Single mutations in a nanobody against a putative transcriptional regulator

Target, a putative transcriptional regulator: MENREENLVKKTCRELGITQKELAKKIGVPNGTVNRWASTDDIPKMTVLALKLLMENRELKTGIEYITKGFSIFSKHQQKATV
Starting nanobody, with each chain numbered sequentially: QVQLQESGGGLVQAGGSLRLSCAASERTFSINAMGWFRQGPGKEREFAAAIRWRGGSTYYADSVKGRFTISRDNDKNTVYLQMNSLKPDDTAVYYCAAAEGVTEDEIGEVVGYDYWGQGTQVTVSS

Structure prediction before any mutation:
Amino acid sequence: MENREENLVKKTCRELGITQKELAKKIGVPNGTVNRWASTDDIPKMTVLALKLLMENRELKTGIEYITKGFSIFSKHQQKATV
Amino acid sequence: QVQLQESGGGLVQAGGSLRLSCAASERTFSINAMGWFRQGPGKEREFAAAIRWRGGSTYYADSVKGRFTISRDNDKNTVYLQMNSLKPDDTAVYYCAAAEGVTEDEIGEVVGYDYWGQGTQVTVSS
């Protein structure tokens, strides 16, 4: 296992399941800018905030998917009970 | 919320050494630098040293270069400042600081840092 601490950009890409190129497109910056942030950790405050919010949004969306699946299962059982 | 606690300050004779420690109550993945600033009698708070949390690049003020060494222990969320060859001019309150998103141009600036410790007094007698 590599002993290097994961950069915030690399962490964001891994958790979102996207490439750095896809991240650049998602946040509206040049691909080269994202690559530089990932290699140098020279990341502006606005970008740090954006990356934190993207990861938080992903977590919330995952939670909503679980709730929606649960409702689908519950609704299926309610339909069966009334039919 | 990150809380920073400095320790290791004290009184030392010129030419002596001290090691400061700064423990963070938690480490968020968004912190990208930690450092030390100092405020001498009648002076403004000035940069001493900083370290990138990832990659470990270090930065020093010219006045301390070669005498001070900043290091980190990621497992303990702690940064250290080893201060050697101390001079009376090094007498100051030393503040630990942490930044969520600081660029290289701002790493030596007070405005680049978001969290601050209470400070620890270092006094160097002649």

The structures and the changes in binding reported here are all computed predictions; none was measured.

1. Binding was evaluated for G101N, which is predicted to hurt binding. Gly101 lies in CDR3 of the nanobody, and the mutation gives it a polar side chain where it had none. Neither the baseline nor the mutant has a modelled pose reliable enough to read contacts from, so the structures do not explain the loss. One inference is that this point in the loop has little room for a side chain. The baseline keeps Gly101.

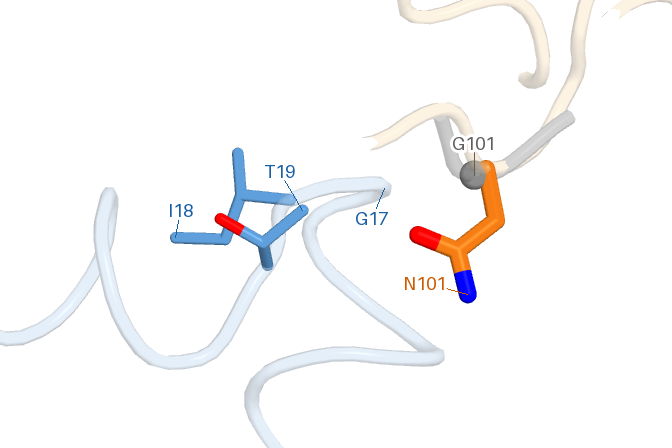
Close-up of G101N, with the old side chain in gray, the new one in orange and the target's Gly17, Ile18 and Thr19 in blue; the old binder is laid onto the new pose. These views use one predicted model apiece and draw its polar contacts as dashes; the description keeps to bonds found in a majority of the models.

2. The F29M mutation spares predicted affinity for the target. Position 29 is in CDR1, and the change replaces an aromatic side chain with a flexible, unbranched one. Again there is no dependable pose on either side of the change, so no contacts can be compared. Both side chains are hydrophobic, which may be why the exchange makes so little difference. Phe29 stays in the baseline.

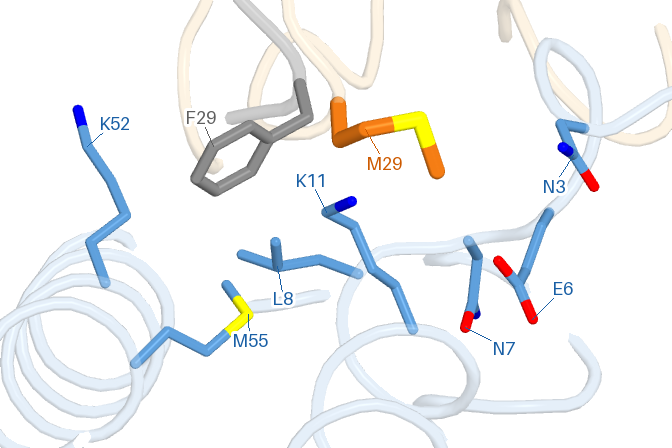
Close-up of F29M, with the target's Asn3, Glu6, Asn7, Leu8, Lys11, Lys52 and Met55 drawn.

3. Now, when it comes to S30W, predicted binding to the target gets better. Ser30, also in CDR1, has no trustworthy modelled contacts to compare with. In the mutant, Trp30 lies against the target's Val48, Leu51, Lys52 and Met55, a largely hydrophobic patch on a helical part of the target. The likely reason is that a large aromatic side chain can cover this patch, whereas serine is small and polar. Trp30 enters the baseline.

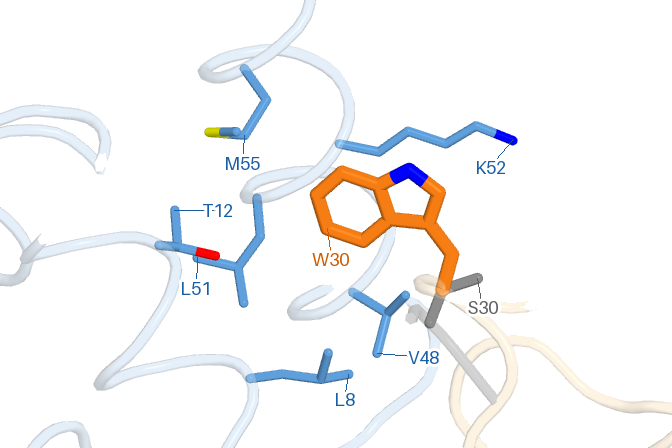
Close-up of S30W, with the target's Leu8, Thr12, Val48, Leu51, Lys52 and Met55 drawn.

4. Binding was evaluated for F29I, which is predicted neither to help nor to hurt binding. With a pose now available, Phe29 of the nanobody is seen packing against Leu8 and Lys11 of the target, and Ile29 touches the same two residues. Elsewhere, Trp30 gains contact with Leu8, while the backbone of Gly101 loses a hydrogen bond to Lys45. The unchanged result plausibly reflects one hydrophobic side chain standing in for another. The baseline retains Phe29.

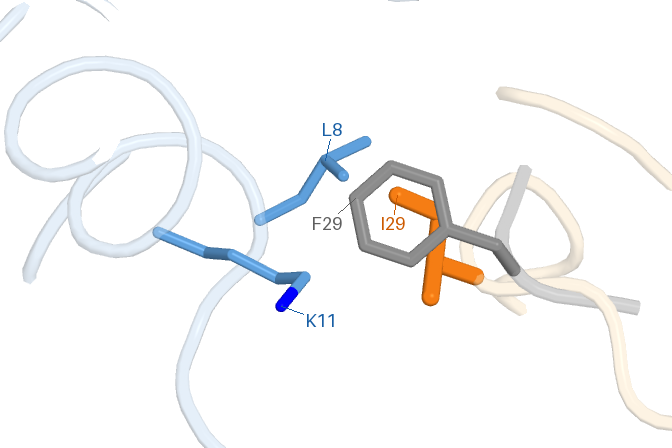
Close-up of F29I, with the target's Leu8 and Lys11 drawn.

5. The W30F mutation is predicted to spare affinity for the target. In the baseline, Trp30 covers Val48, Leu51, Lys52 and Met55. Phe30 keeps the first three, gives up Met55 and picks up Leu8. Phenylalanine is smaller than tryptophan but still aromatic and hydrophobic, and that seems to be enough for this patch. With no predicted gain, the baseline keeps Trp30.

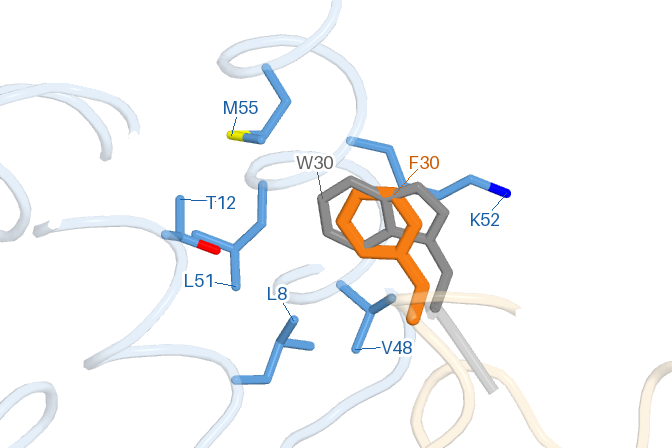
Close-up of W30F, with the target's Leu8, Thr12, Val48, Leu51, Lys52 and Met55 drawn.

6. Now, when it comes to G101Y, binding to the target is expected to get worse. In the baseline, the backbone of Gly101 forms a hydrogen bond to the target's Lys45. The tyrosine mutant has no reliable pose, so the fate of that bond cannot be read directly. As with asparagine at this position, the added side chain is the probable difficulty, since glycine is the smallest residue available. Gly101 remains in the baseline.

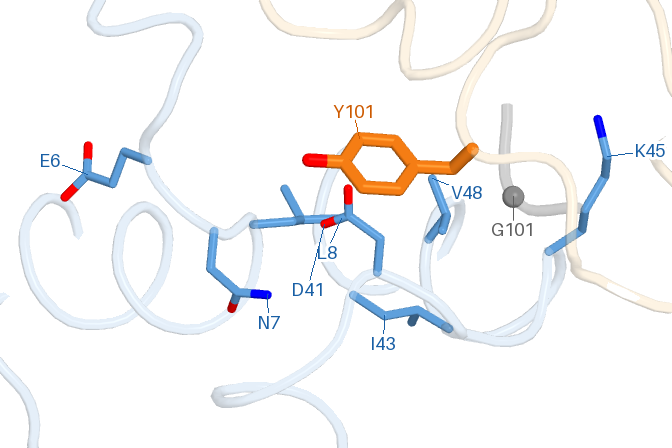
Close-up of G101Y, with the target's Glu6, Asn7, Leu8, Asp41, Ile43, Lys45 and Val48 drawn.

7. Binding was evaluated for R52A, which is predicted to hurt binding. Arg52 is in CDR2 and forms a salt bridge with Asp42 in a loop of the target. Alanine has neither the charge nor the length to replace it, and the mutant yields no dependable pose. Loss of the attraction between opposite charges is a reasonable explanation. The baseline holds on to Arg52.

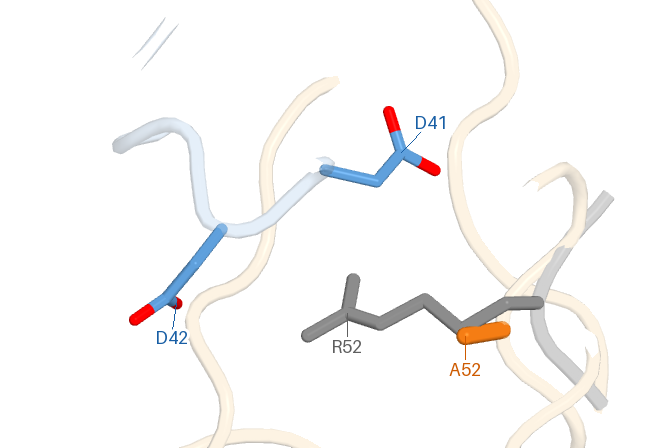
Close-up of R52A, with the target's Asp41 and Asp42 drawn.

8. The Y115R mutation spares affinity for the target, according to the prediction. Tyr115, near the end of CDR3, makes only slight contact with the target's Lys52, and Arg115 makes no lasting contact at all. Trp30 also loses its contact with Val48 in this model. The simplest inference is that the side chain at 115 contributes little, so there is little to lose by changing it. Tyr115 stays in the baseline.

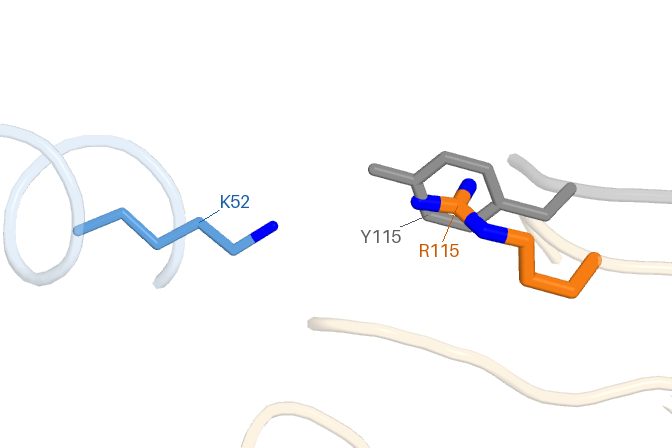
Close-up of Y115R, with the target's Lys52 drawn.

9. Now, when it comes to W30N, predicted binding to the target gets worse. The baseline's Trp30 rests on Val48, Leu51, Lys52 and Met55, and the asparagine mutant has no reliable pose in which to look for replacements. Asparagine is small and polar, so it is probably a poor match for a mostly hydrophobic patch that phenylalanine could still cover. The baseline is again unchanged, with Trp30 in place.

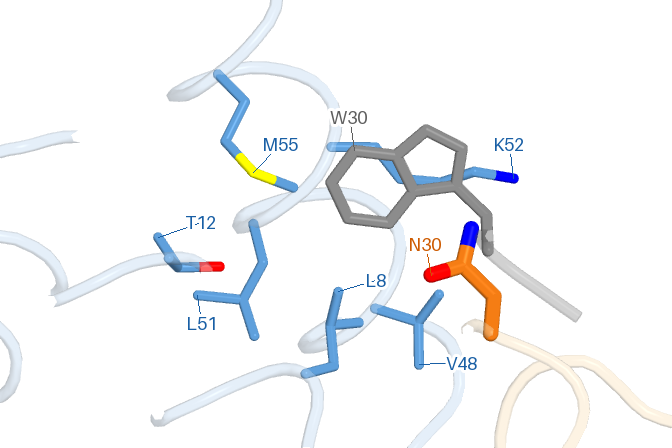
Close-up of W30N, with the target's Leu8, Thr12, Val48, Leu51, Lys52 and Met55 drawn.

10. Binding was evaluated for R52Y, which is predicted to help binding. The mutation gives up the salt bridge between Arg52 and the target's Asp42, and Tyr52 packs against the neighbouring Asp41 instead. Other nanobody residues gain contacts too: Trp30 with Leu8, Thr103 with Asp42, and the backbone of Gly55 through a hydrogen bond to Asp41. Tyrosine's broad aromatic surface may compensate for the lost charge, which alanine could not do. Tyr52 joins the baseline.

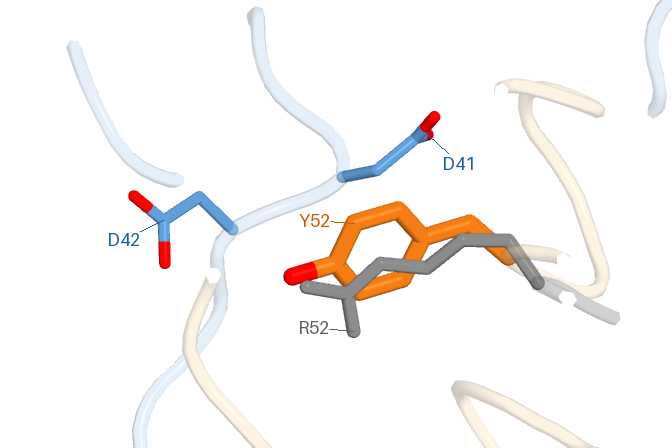
Close-up of R52Y, with the target's Asp41 and Asp42 drawn.

11. The W30S mutation is predicted to compromise affinity for the target. It restores the residue of the starting nanobody, now alongside Tyr52. Trp30 had been packing on Leu8, Val48, Leu51, Lys52 and Met55, and the serine mutant has no trustworthy pose. As with asparagine, a small polar side chain probably leaves the hydrophobic patch uncovered. Trp30 is retained in the baseline.

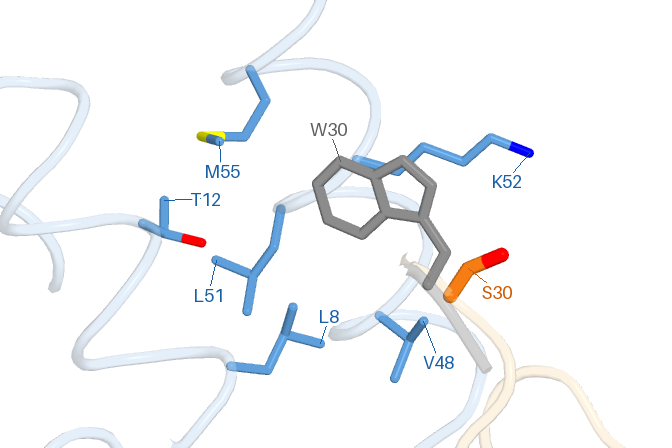
Close-up of W30S, with the target's Leu8, Thr12, Val48, Leu51, Lys52 and Met55 drawn.

12. Now, when it comes to E100L, binding to the target is predicted to get much worse. Glu100, in CDR3, has two links to the target's lysines: its side chain forms a salt bridge with Lys52, and its backbone forms a hydrogen bond to Lys45. Leucine is similar in size but uncharged, so it cannot form the salt bridge, which probably accounts for much of the loss. No reliable pose shows what becomes of the backbone bond. Glu100 stays in the baseline.

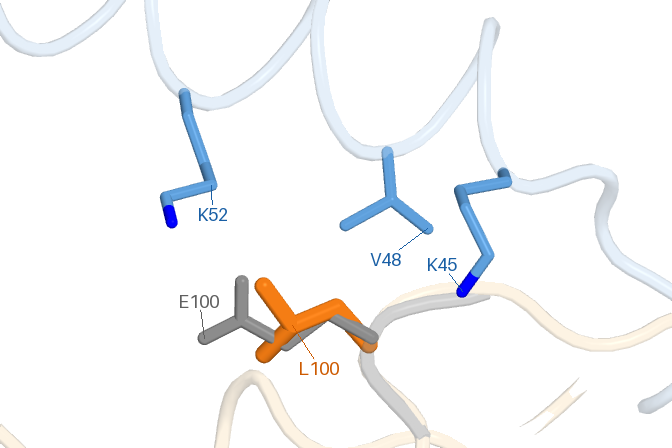
Close-up of E100L, with the target's Lys45, Val48 and Lys52 drawn and the mutant laid onto the earlier design's pose.

13. Binding was evaluated for D114S, which is predicted neither to help nor to hurt binding. Asp114, late in CDR3, forms a salt bridge with the target's Lys45, while Ser114 only grazes that lysine. The backbone hydrogen bonds to Lys45 also shift: those from Gly101 and Gly112 disappear, and one from Val111 appears. The contacts do not fully explain why losing a salt bridge costs nothing, though the new bond may offset part of it. The baseline keeps Asp114.

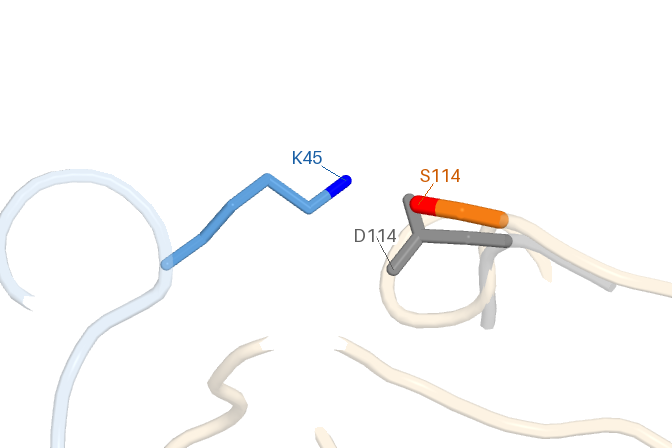
Close-up of D114S, with the target's Lys45 drawn.

14. The N32T mutation boosts predicted affinity for the target. The side chain of Asn32, in CDR1, forms a hydrogen bond to the backbone of the target's Asp41. Thr32 lacks that bond and makes only faint contact with Leu8 and Val48. Elsewhere, Tyr52 and Glu104 gain packing on Asp42, Arg72 gains a salt bridge with Glu5, and Thr103 loses its contact with Asp42. Those gains may outweigh the lost bond, but the direct contacts at 32 do not explain the improvement. Thr32 becomes part of the baseline.

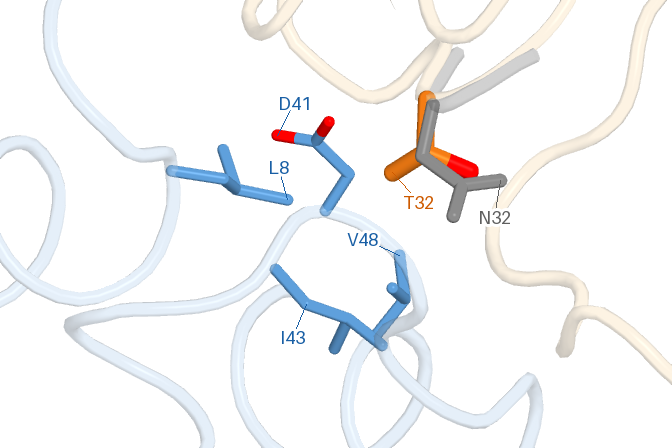
Close-up of N32T, with the target's Leu8, Asp41, Ile43 and Val48 drawn.

15. Now, when it comes to Y52A, binding to the target is predicted to get worse. Tyr52 packs on both Asp41 and Asp42 in the baseline, whereas Ala52 reaches only Asp41. The probable cause is the loss of side-chain surface, because alanine is far smaller than tyrosine. This is the second time alanine is tested at position 52, here in place of tyrosine rather than arginine. Tyr52 stays in the baseline.

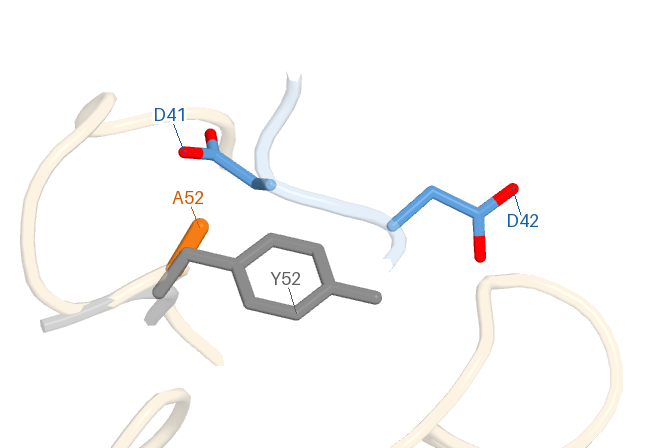
Close-up of Y52A, with the target's Asp41 and Asp42 drawn.

16. Binding was evaluated for F29Y, which is predicted to help binding. Phe29 packs on the target's Leu8 and Lys11. Tyr29 keeps both contacts, extends to Glu15 and forms hydrogen bonds to Thr12 and Glu15. The salt bridge between the nanobody's Arg72 and Glu5 is lost. Tyrosine is in effect phenylalanine with a hydroxyl group, and that added polarity, absent from methionine and isoleucine as well, is the likely source of the gain. Tyr29 enters the baseline.

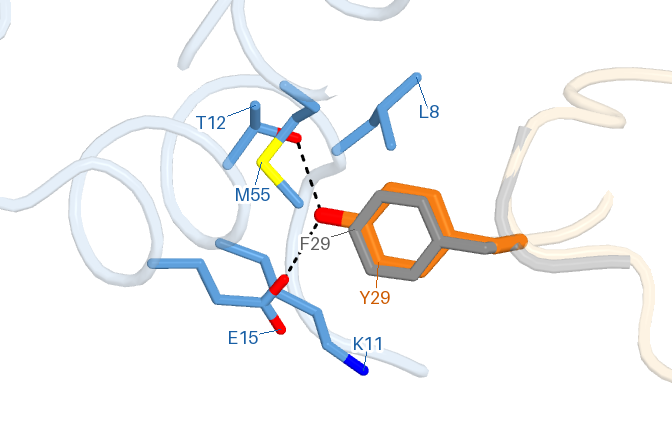
Close-up of F29Y, with the target's Leu8, Lys11, Thr12, Glu15 and Met55 drawn.

17. The R54H mutation is predicted to compromise affinity for the target severely. Arg54, in CDR2, forms a salt bridge and a backbone-to-backbone hydrogen bond with Glu5, packs on Glu5, Asn7 and Leu8, and uses its side chain to hydrogen-bond to the backbone of Glu6. His54 still makes several contacts, including side-chain hydrogen bonds to the backbone of Arg4 and Glu6, but both links to Glu5 and the packing on Leu8 are gone. Tyr29 loses its bond to Thr12, and Trp30 loses Val48 and Leu51. Histidine is shorter and usually less charged than arginine, probably making it a weaker partner for Glu5. Arg54 remains in the baseline.

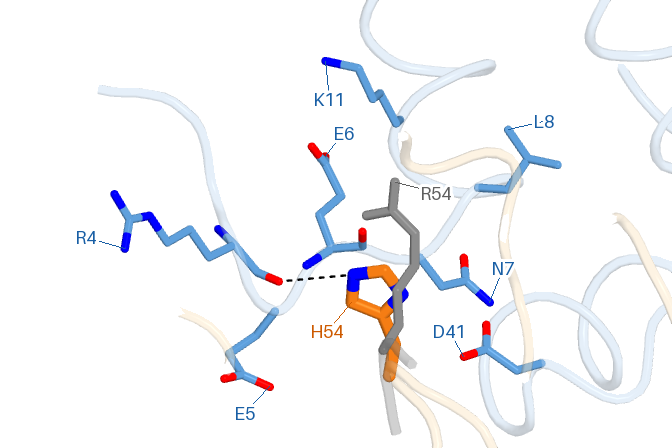
Close-up of R54H, with the target's Arg4, Glu5, Glu6, Asn7, Leu8, Lys11 and Asp41 drawn.

18. Now, when it comes to E104N, predicted binding to the target stays where it was. Glu104, in CDR3, packs on Asp42 and forms a backbone hydrogen bond to it, even though the two side chains carry the same negative charge. Asn104 keeps the packing and the backbone bond without the like charge, while Tyr52 loses its contact with Asp42. That lost contact may cancel any benefit from easing the repulsion. The baseline keeps Glu104.

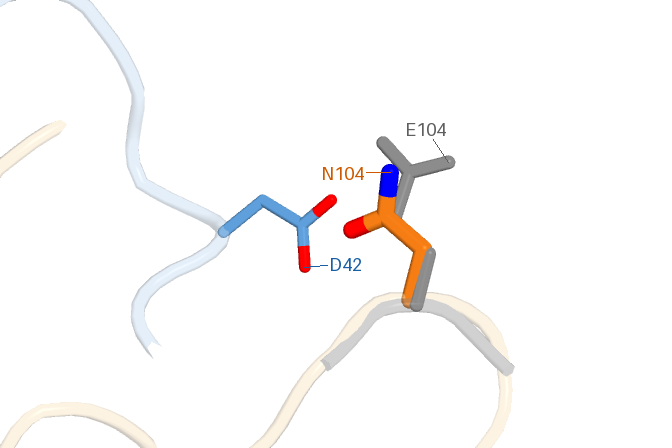
Close-up of E104N, with the target's Asp42 drawn.

19. Binding was evaluated for R54T, which is predicted to hurt binding badly. The contacts of Arg54 with Glu5, Glu6 and Leu8 all disappear, and Thr54 only brushes against Asn7 and Asp41. Tyr29 loses its hydrogen bond to Thr12, and Ser57 loses one to Asp41. Threonine is short and uncharged, so it probably cannot replace arginine's reach or its attraction to Glu5. The baseline is unchanged, with Arg54 in place.

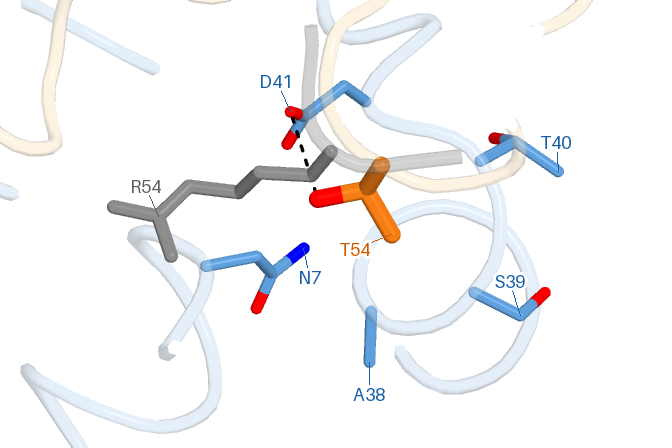
Close-up of R54T, with the target's Asn7, Ala38, Ser39, Thr40 and Asp41 drawn and the old binder laid onto the new pose.

The best design overall is therefore the mutant from paragraph 16, which combines S30W, R52Y, N32T and F29Y. It is predicted to bind far better than the starting nanobody, and its modelled interface carries moderate confidence.

Final nanobody: QVQLQESGGGLVQAGGSLRLSCAASERTYWITAMGWFRQGPGKEREFAAAIYWRGGSTYYADSVKGRFTISRDNDKNTVYLQMNSLKPDDTAVYYCAAAEGVTEDEIGEVVGYDYWGQGTQVTVSS

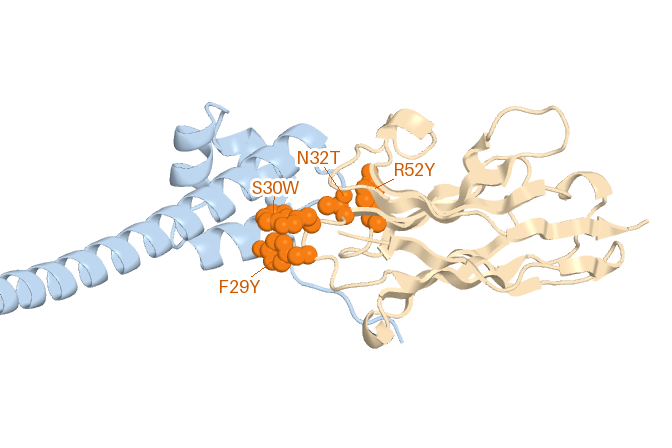
The whole final complex, with the target in pale blue, the binder in pale orange and the side chains that differ from the start shown as orange spheres.

The predictions favor a binder that meets this target with a mixture of aromatic surface and well-placed charge. At position 30, the patch formed by Leu8, Val48, Leu51, Lys52 and Met55 calls for a large aromatic side chain: tryptophan and phenylalanine are predicted to perform alike, while serine and asparagine do worse. At position 29, hydrophobic side chains are interchangeable, but tyrosine is better, probably because it adds hydrogen bonds to Thr12 and Glu15.

Position 52 faces Asp41 and Asp42. Tyrosine is favored there, arginine is second to it, and alanine is worse than either, so a small side chain is best avoided. Position 54 needs arginine, which engages Glu5 and its neighbours; histidine and threonine both carry a large predicted cost.

In CDR3, a negative charge at position 100 suits Lys52, and replacing it with leucine is predicted to be very damaging. Position 101 favors glycine, since both a medium-sized polar side chain and a large aromatic one are predicted to weaken binding. Positions 104, 114 and 115 look more tolerant, although only one substitution was tried at each. Threonine is preferred to asparagine at position 32, but the contacts leave the reason open, so that preference is a weaker guide than the others.